Researcher: The target is a DUF1488 domain-containing protein from Methylobacterium, possibly a single domain of it. Its site is mostly loops, rich in aspartate, tyrosine and histidine.

Target: MPKHLCIDPHDPYAQHEVLVEFERDGSGLRLVAVIDGYDDDILGDLVEAQREDLRREIADADCPLADPIPMPPNHGTTSSLAPR

Starting antibody Fv: VH: QVQLQQSDAELVKPGASVKISCKASGYTYTSLIIHWVKQKPEQGLEWIGYIRISKGKTKYNEKFKGKATLTADKSSSTAYMQLNSLTSEDSAVYFCKMPGTDYWGQGTTLTVSS VL: DIVMTQSQKFMSTSLGNRVSVTCKASQNINNKLAWFQQKPGQSPKTLIYSASNRFSGVPDRFTGSGSGTDFTLTINNVQSEDLAEYFCQQDPTGRLTFGGGTKLEIK

The predicted pose of the binder on its target:
């Protein structure tokens, strides 16, 4: 099962990561699980905008130079100060 | 804006129990973690435990197992901490907080006095 | 369990000086370290997250540095309102651990 560390969508300050389990299919990425630092699968708690942010983060890493770029809290987060 | 509102200060006698509340508001996700922290003036900050409100999942500092019980009401986004068999050593300010560095409640002062 | 140690319990300085508060973790925590300021009778307030990022509204005279096990909060041009206690904190697996705190006095 392919896995990728992403910014936790519930963390507006990008301090924590989630481990995303996913599958590639002919049309894109299907998220299977999103495991947070409390060892819970939070995929079912995400809204679609947050799921799209995770897919984009994984897709952007497809050709990386292994550069772990911190992402600011912005799209897909529902905490204060995160407009979309 | 996220806010954590705690219940009022308590003055109680030794041997009693108390239940402190922490109501979260101003957020829009359903998987909130609430941590509880004890502060005595000369002893710094001690982590008590956490609860995930949506699932009721808890984790405790071993020191506080049996002293503290964490519960939650998902419909009101409220976490609770019950402290049992109170002694003067339980006199402290108790904070709830969100994970990481985000937000702290205003604190609830507990005074256990005979 | 990870122990966070602030070896300086008290520090004294004068207005305008530079002071450094240290925090040592018992094992590598990468950059997962926050600094809090607490004034008497108040809740802690976040100064620094992820070792070096200033929280919203925090003056730029506060800077955080370090990674791994050794971390420093530096206060440049100390002001009278900086009279407070300073704590470090980390969160490796949902458990929070705090340094013992450093009380800053202004002479």
């Amino acid at each position: 099962m392919p896995k990728h560390l992403c910014i936790d969508p519930h963390d507006p300050y990008a301090q924590h990561e989630v481990l995303v389990e996913f599958e590639r299919d002919g049309s894109g990425l299907r998220l299977v699980a999103v495991i947070d630092g409390y060892d819970d699968d939070i995929l079912g708690d995400l809204v679609e905008a947050q799921r799209e942010d995770l897919r984009r983060e994984i897709a952007d890493a497809d050709c990386p130079l292994a550069d772990p770029i911190p992402m600011p809290p912005n799209h897909g987060t529902t905490s204060s100060l995160a407009p979309r | 804006q996220v806010q954590l509102q705690q219940s009022d200060a308590e003055l109680v006698k030794p041997g009693a129990s108390v239940k402190i509340s922490c109501k979260a508001s101003g957020y829009t996700y359903t998987s909130l973690i609430i941590h509880w922290v004890k502060q005595k003036p000369e002893q710094g900050l001690e982590w008590i435990g956490y609860i995930r409100i949506s699932k009721g999942k808890t984790k405790y500092n071993e020191k506080f197992k049996g002293k503290a019980t964490l519960t939650a009401d998902k419909s009101s986004s409220t976490a609770y901490m019950q402290l049992n068999s109170l002694t003067s050593e339980d006199s402290a300010v108790y904070f709830c907080k969100m994970p990481g560095t985000d937000y702290w409640g205003q604190g609830t002062t507990l005074t256990v006095s005979s | 369990d990870i122990v966070m140690t602030q070896s300086q319990k008290f520090m004294s300085t004068s207005l305008g000086n530079r002071v450094s508060v240290t925090c040592k973790a018992s094992q590598n925590i990468n950059n997962k370290l926050a600094w809090f300021q607490q004034k008497p009778g108040q809740s802690p307030k976040t100064l620094i997250y992820s070792a070096s990022n200033r929280f919203s509204g925090v003056p730029d005279r506060f800077t955080g540095s370090g990674s791994g096990t050794d971390f420093t909060l530096t206060i440049n041009n100390v002001q009278s309102e900086d009279l407070a206690e300073y704590f470090c904190q980390q969160d490796p697996t949902g458990r929070l651990t705090f340094g013992g705190g450093t009380k800053l006095e202004i002479k």

Modeller: All structures and outcomes here are computed, with no measurement behind them. Numbering is sequential along each chain, and VH or VL marks binder residues. Each trial is compared with the baseline, the best design so far.

Researcher: Does VH S31K + VH Y50I improve binding?

Modeller: No, a large regression is predicted. VH Ser31 rests against target Asp45 and VH Tyr50 against target Tyr38. The variant has no reliable placement, so neither edit can be singled out.

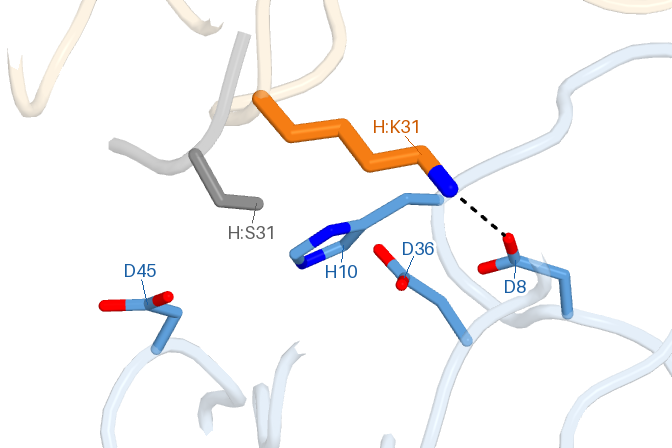
VH S31K near target His10, Asp36 and Asp45, with the old side chain gray, the new orange and the target blue. Here and below, any dashes link polar atoms that lie close in one sampled model; some don't hold up in repeat predictions, and the text doesn't count them.

Researcher: Should VH T30H + VH D102W be avoided?

Modeller: Not necessarily; it is predicted to be neutral. VH His30 loses a faint contact with target Asp45. In CDR-H3, Trp102 covers target His10 through Tyr13, which aspartate only grazed, yet the extra contact brings no net gain.

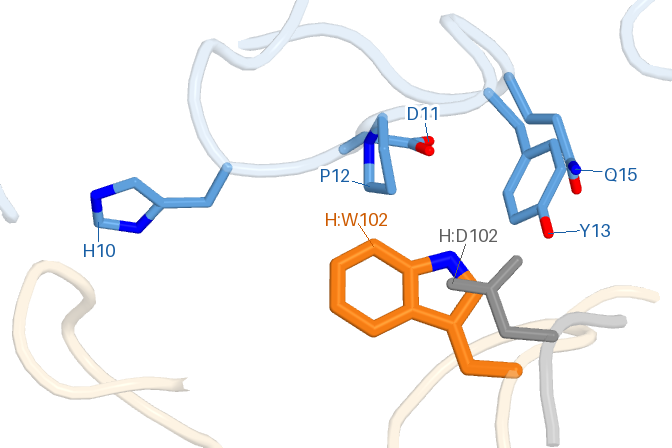
VH D102W beside target His10, Asp11, Pro12 and Tyr13.

Researcher: Does VH R52K + VL S50L gain or lose affinity?

Modeller: It loses predicted affinity. VH Arg52 forms salt bridges with target Asp36 and Asp40, while VL Ser50 skims target Gln15. Lysine may span two carboxylates less well, but the variant's pose is too uncertain to tell.

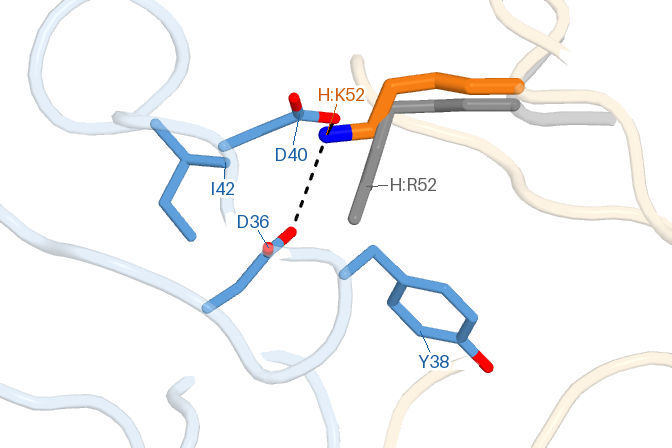
VH R52K near target Asp36 and Asp40.

Researcher: Would one expect VH Y29F + VH Y103P to bind less well than the baseline?

Modeller: No, comparable binding is expected. VH Phe29 lies against target His10 as tyrosine does, suggesting the hydroxyl is dispensable. Neither residue at VH 103 makes steady contact.

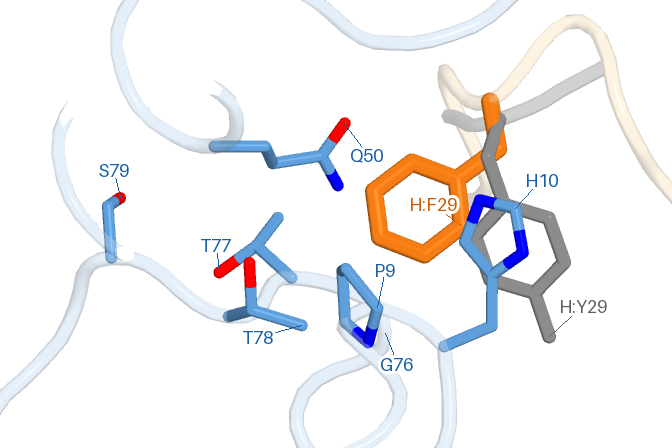
VH Y29F beside target Pro9 and His10.

Researcher: Does VH S31V + VL D91F strengthen the hold?

Modeller: No, predicted binding stays roughly level. VH Val31 keeps target Asp45 and also reaches His10. VL Phe91 presses on target Gln15 and His16, where aspartate only brushed His16. Added nonpolar contact seems insufficient here.

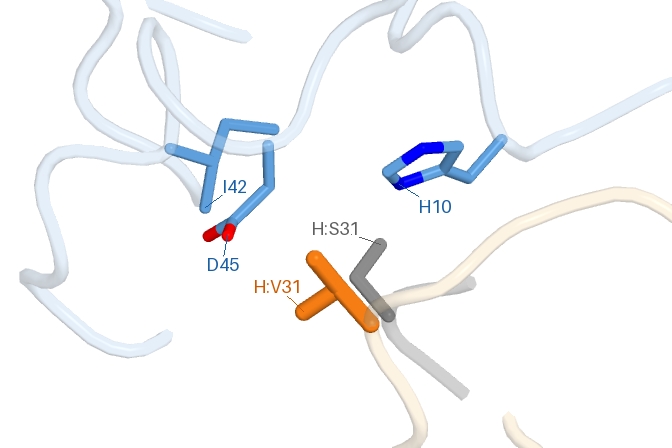
VH S31V among target His10, Ile42 and Asp45.

Researcher: Is VH H35N + VL D91T + VL T93I a better binder than the baseline?

Modeller: No, it is modelled as poorer. VH His35 hydrogen-bonds to and packs against target Tyr38; asparagine hardly reaches it, and VH Pro99 loses that ring too. Both VL replacements make only faint contacts. Loosening the hold on Tyr38 is a plausible cause.

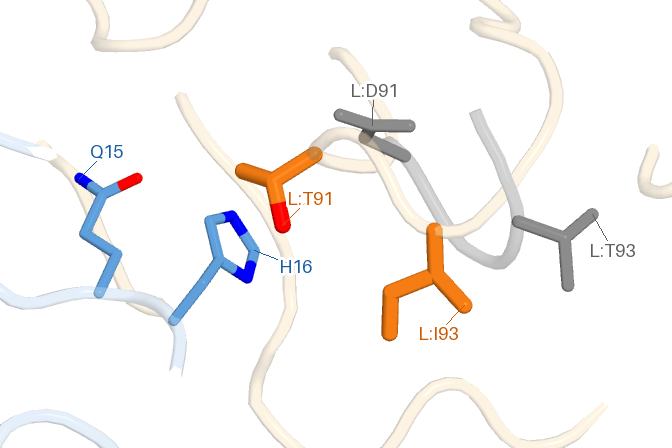
VL D91T + VL T93I near target Gln15 and His16, with the old binder overlaid on the new pose.

Researcher: Is VH S31T + VH D102E + VL G94P an improvement?

Modeller: Yes, a predicted improvement, and it becomes the baseline. VH Thr31 offers both a hydroxyl and a methyl, hydrogen-bonding to target His10 and packing against His10, Ile42 and Asp45. VL Pro94 turns a glancing contact with target Tyr38 into packing. VH Glu102 settles on target Tyr13, though near the like-charged Asp11, and VH Lys55 loses a bond to the target backbone. The credit cannot be divided.

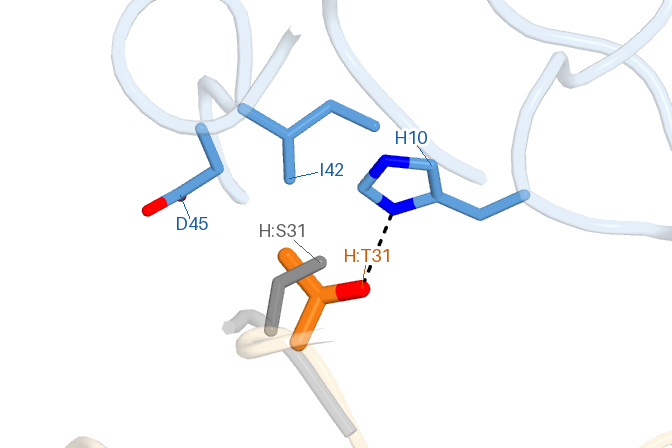
VH S31T among target His10, Ile42 and Asp45.

Researcher: Should VH Y29R + VL Y49E + VL S50G be avoided?

Modeller: Yes, predicted binding drops. VH Arg29 lets go of target His10. Framework VL Tyr49 lies on target Tyr13 and Gln15; glutamate keeps only Tyr13 and approaches Asp11, probably repelling it. VL Gly50 still grazes Gln15, and the pose shifts.

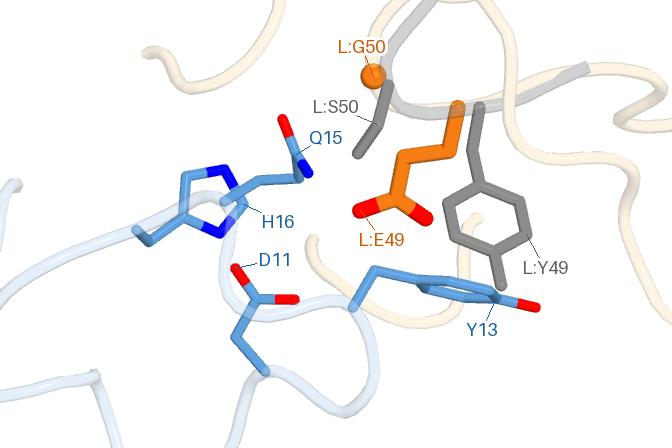
VL Y49E + VL S50G near target Asp11, Tyr13 and Gln15, with the old binder overlaid on the new pose.

Researcher: Does VH Y29I + VH T31L gain or lose affinity?

Modeller: Neither; predicted affinity is about unchanged. VH Ile29 leaves target His10, and VH Leu31 keeps threonine's packing without its hydrogen bond. VH Glu102 is no longer close to target Asp11, which may offset those losses.

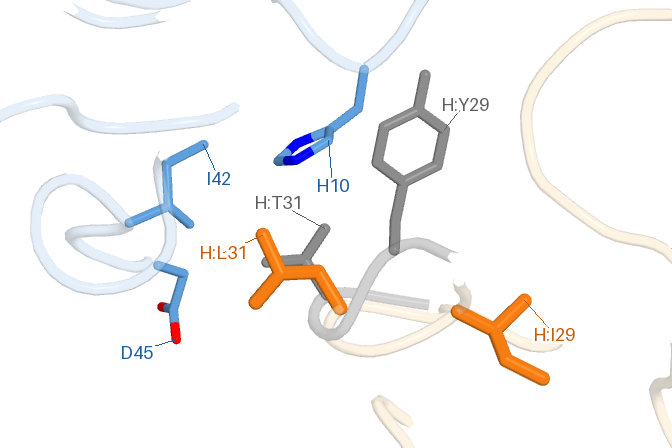
VH T31L + VH Y29I near target His10, Ile42 and Asp45, with the old binder overlaid on the new pose.

Researcher: Would one expect VH I33P + VH P99D + VH Y103L to bind less well?

Modeller: Yes, much weaker binding is expected. VH Ile33 and Pro99 both flank target Tyr38, while VH Tyr103 has no steady contact. No dependable pose emerges, but proline could distort the backbone, and aspartate brings charge to a nonpolar contact.

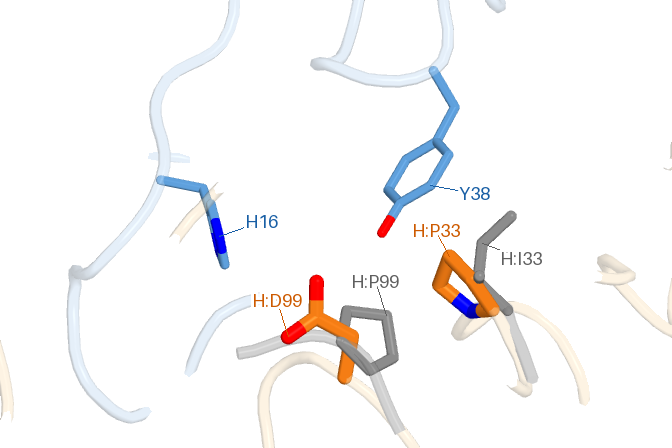
VH P99D + VH I33P near target His16 and Tyr38, with the variant overlaid on the baseline pose.

Researcher: Does VH Y29I + VH Y50S strengthen the hold?

Modeller: No, modelled binding weakens. VH Ile29 again leaves target His10, and VH Ser50 scarcely reaches target Tyr38. The pose shifts, pulling VH Pro99 off Tyr38 while VH Lys59 pairs with target Asp39. Since Y29I appeared in a neutral trial, losing the VH Tyr50 ring is the likelier cause.

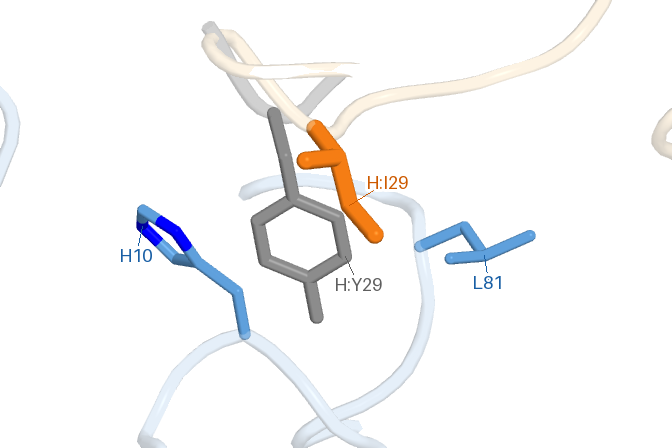
VH Y29I near target His10, with the old binder overlaid on the new pose.

Researcher: Is VH T101S + VL D91S a better binder than the baseline?

Modeller: Yes, it is predicted to be better, and both edits carry forward. VH Thr101 only skims target Gln15, whereas serine hydrogen-bonds to it through backbone and side chain. VL Ser91 gives up the bond to target His16 that aspartate makes in the baseline. Smaller side chains may fit this polar stretch more easily.

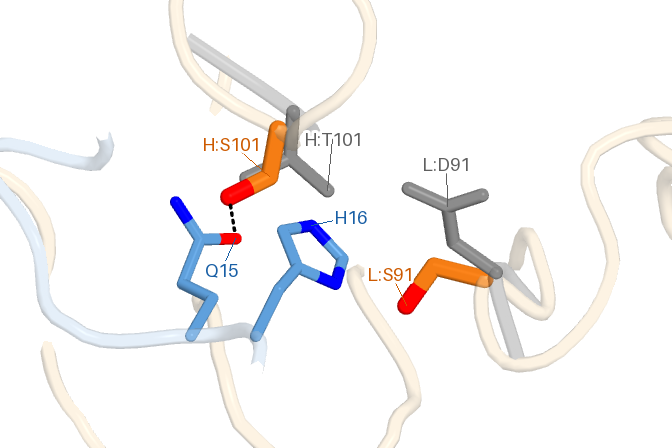
VH T101S + VL D91S beside target Gln15 and His16, with the old binder overlaid on the new pose.

Researcher: Does VH Y29V + VL P92A improve binding?

Modeller: Yes, the prediction improves, making this the baseline. VH Val29 keeps the contact with target His10. VL 92 has no steady contact either way, but neighbouring Ser91 gains two hydrogen bonds to target His16, which VL Lys32 now packs against. Removing proline may let CDR-L3 adjust, although VH Pro99 slips off target Tyr38.

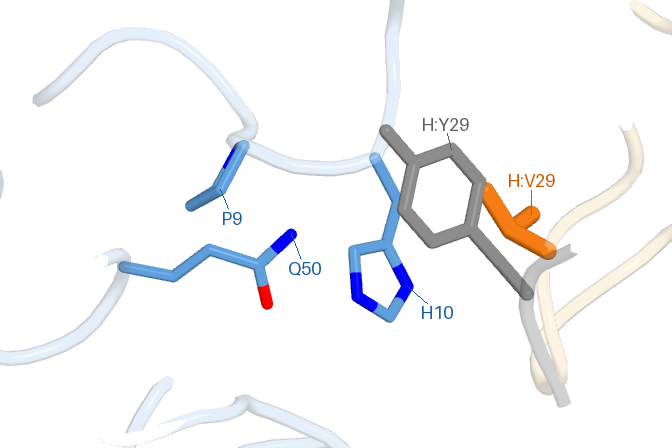
VH Y29V beside target Pro9 and His10.

Researcher: Should VH R52H + VH Y103G + VL S50R be avoided?

Modeller: Yes, predicted binding drops sharply. VH His52, shorter and mostly uncharged, loses the salt bridges to target Asp36 and Asp40. VH Gly103 drops the hydrogen bond that Tyr103 now makes to target Tyr13. VL Arg50 bonds to the Tyr13 backbone and packs against target Ala14 and Gln15, apparently too little compensation.

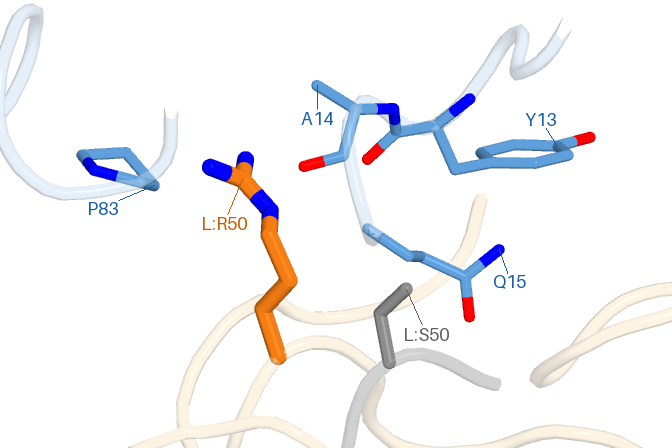
VL S50R beside target Tyr13, Ala14 and Gln15.

Researcher: Does VH T31N + VL S91D gain or lose affinity?

Modeller: It loses predicted affinity. VH Asn31 hydrogen-bonds to target Asp45 instead of His10 and leaves Ile42. VL Asp91 keeps its side-chain bond to target His16 but loses the backbone one. VH Glu102 also loses a bond to target Gln15.

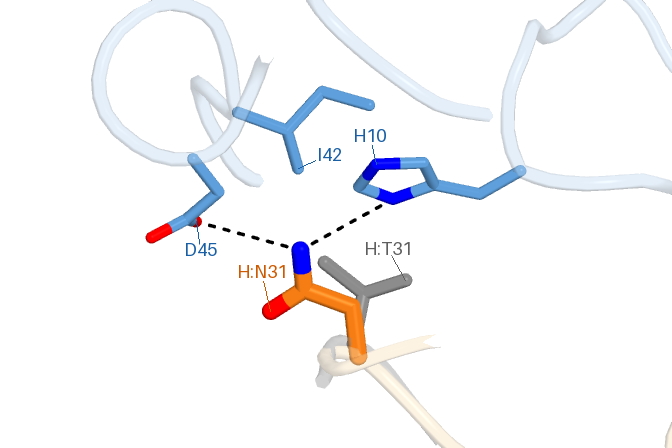
VH T31N among target His10, Ile42 and Asp45, with the old binder overlaid on the new pose.

Researcher: Would one expect VH T31S + VH S101T + VL S91D to bind less well?

Modeller: Yes, far weaker binding is expected from restoring these starting residues. VH Ser31 keeps only target Asp45, and the bonds lost with VL Asp91 disappear again. VH Thr101 retains both bonds to target Gln15, so the contacts point more to the other two edits.

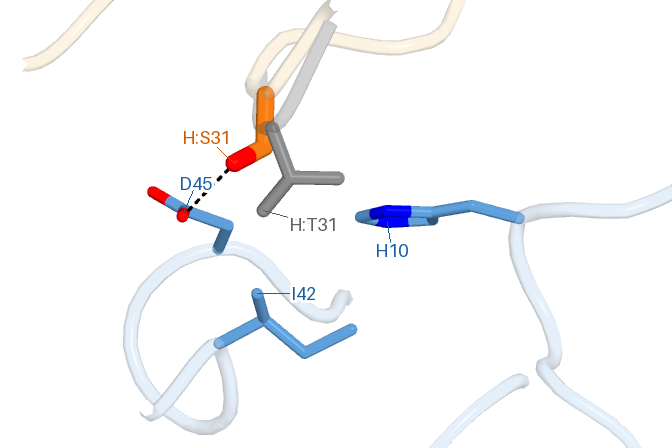
VH T31S near target His10, Ile42 and Asp45, with the old binder overlaid on the new pose.

Researcher: Which design is best overall?

Modeller: The one with VH Y29V + S31T + T101S + D102E and VL D91S + P92A + G94P. It is predicted to bind far better than the start, with moderate confidence in its interface.

Final design: VH: QVQLQQSDAELVKPGASVKISCKASGYTVTTLIIHWVKQKPEQGLEWIGYIRISKGKTKYNEKFKGKATLTADKSSSTAYMQLNSLTSEDSAVYFCKMPGSEYWGQGTTLTVSS VL: DIVMTQSQKFMSTSLGNRVSVTCKASQNINNKLAWFQQKPGQSPKTLIYSASNRFSGVPDRFTGSGSGTDFTLTINNVQSEDLAEYFCQQSATPRLTFGGGTKLEIK

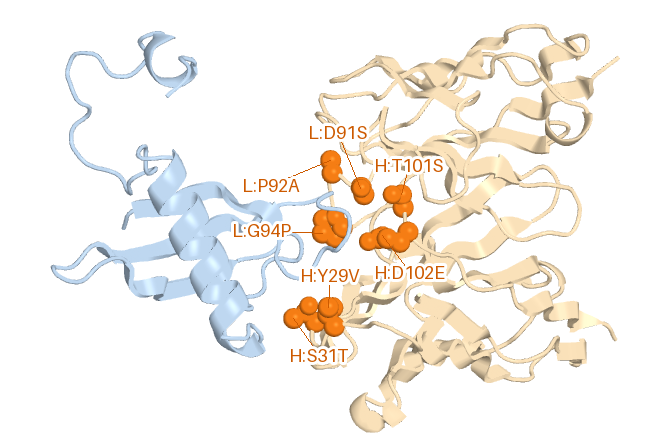
The final complex, with the target pale blue, the binder pale orange and the changed side chains as orange spheres.

Researcher: What does this target want from a binder?

Modeller: The predictions favor enclosing target Tyr38 with VH Ile33, His35, Tyr50 and VL Pro94, and meeting the target's acids with VH Arg52, VH Lys57 and VL Lys32. Target Tyr13 suits aromatic neighbours at VL 49 and 55. Small hydroxyl-bearing residues suit the polar contacts: VH Thr31 at target His10, VH Ser101 at Gln15 and VL Ser91 at His16. VH 29 is tolerant, with valine enough to reach His10.

Most edits come in groups, so individual blame is tentative. Still, the predictions argue against replacing VH Arg52, shrinking or charging the residues around target Tyr38, and placing an acid at VL 49 or 91. Extra bulk alone brings no predicted gain.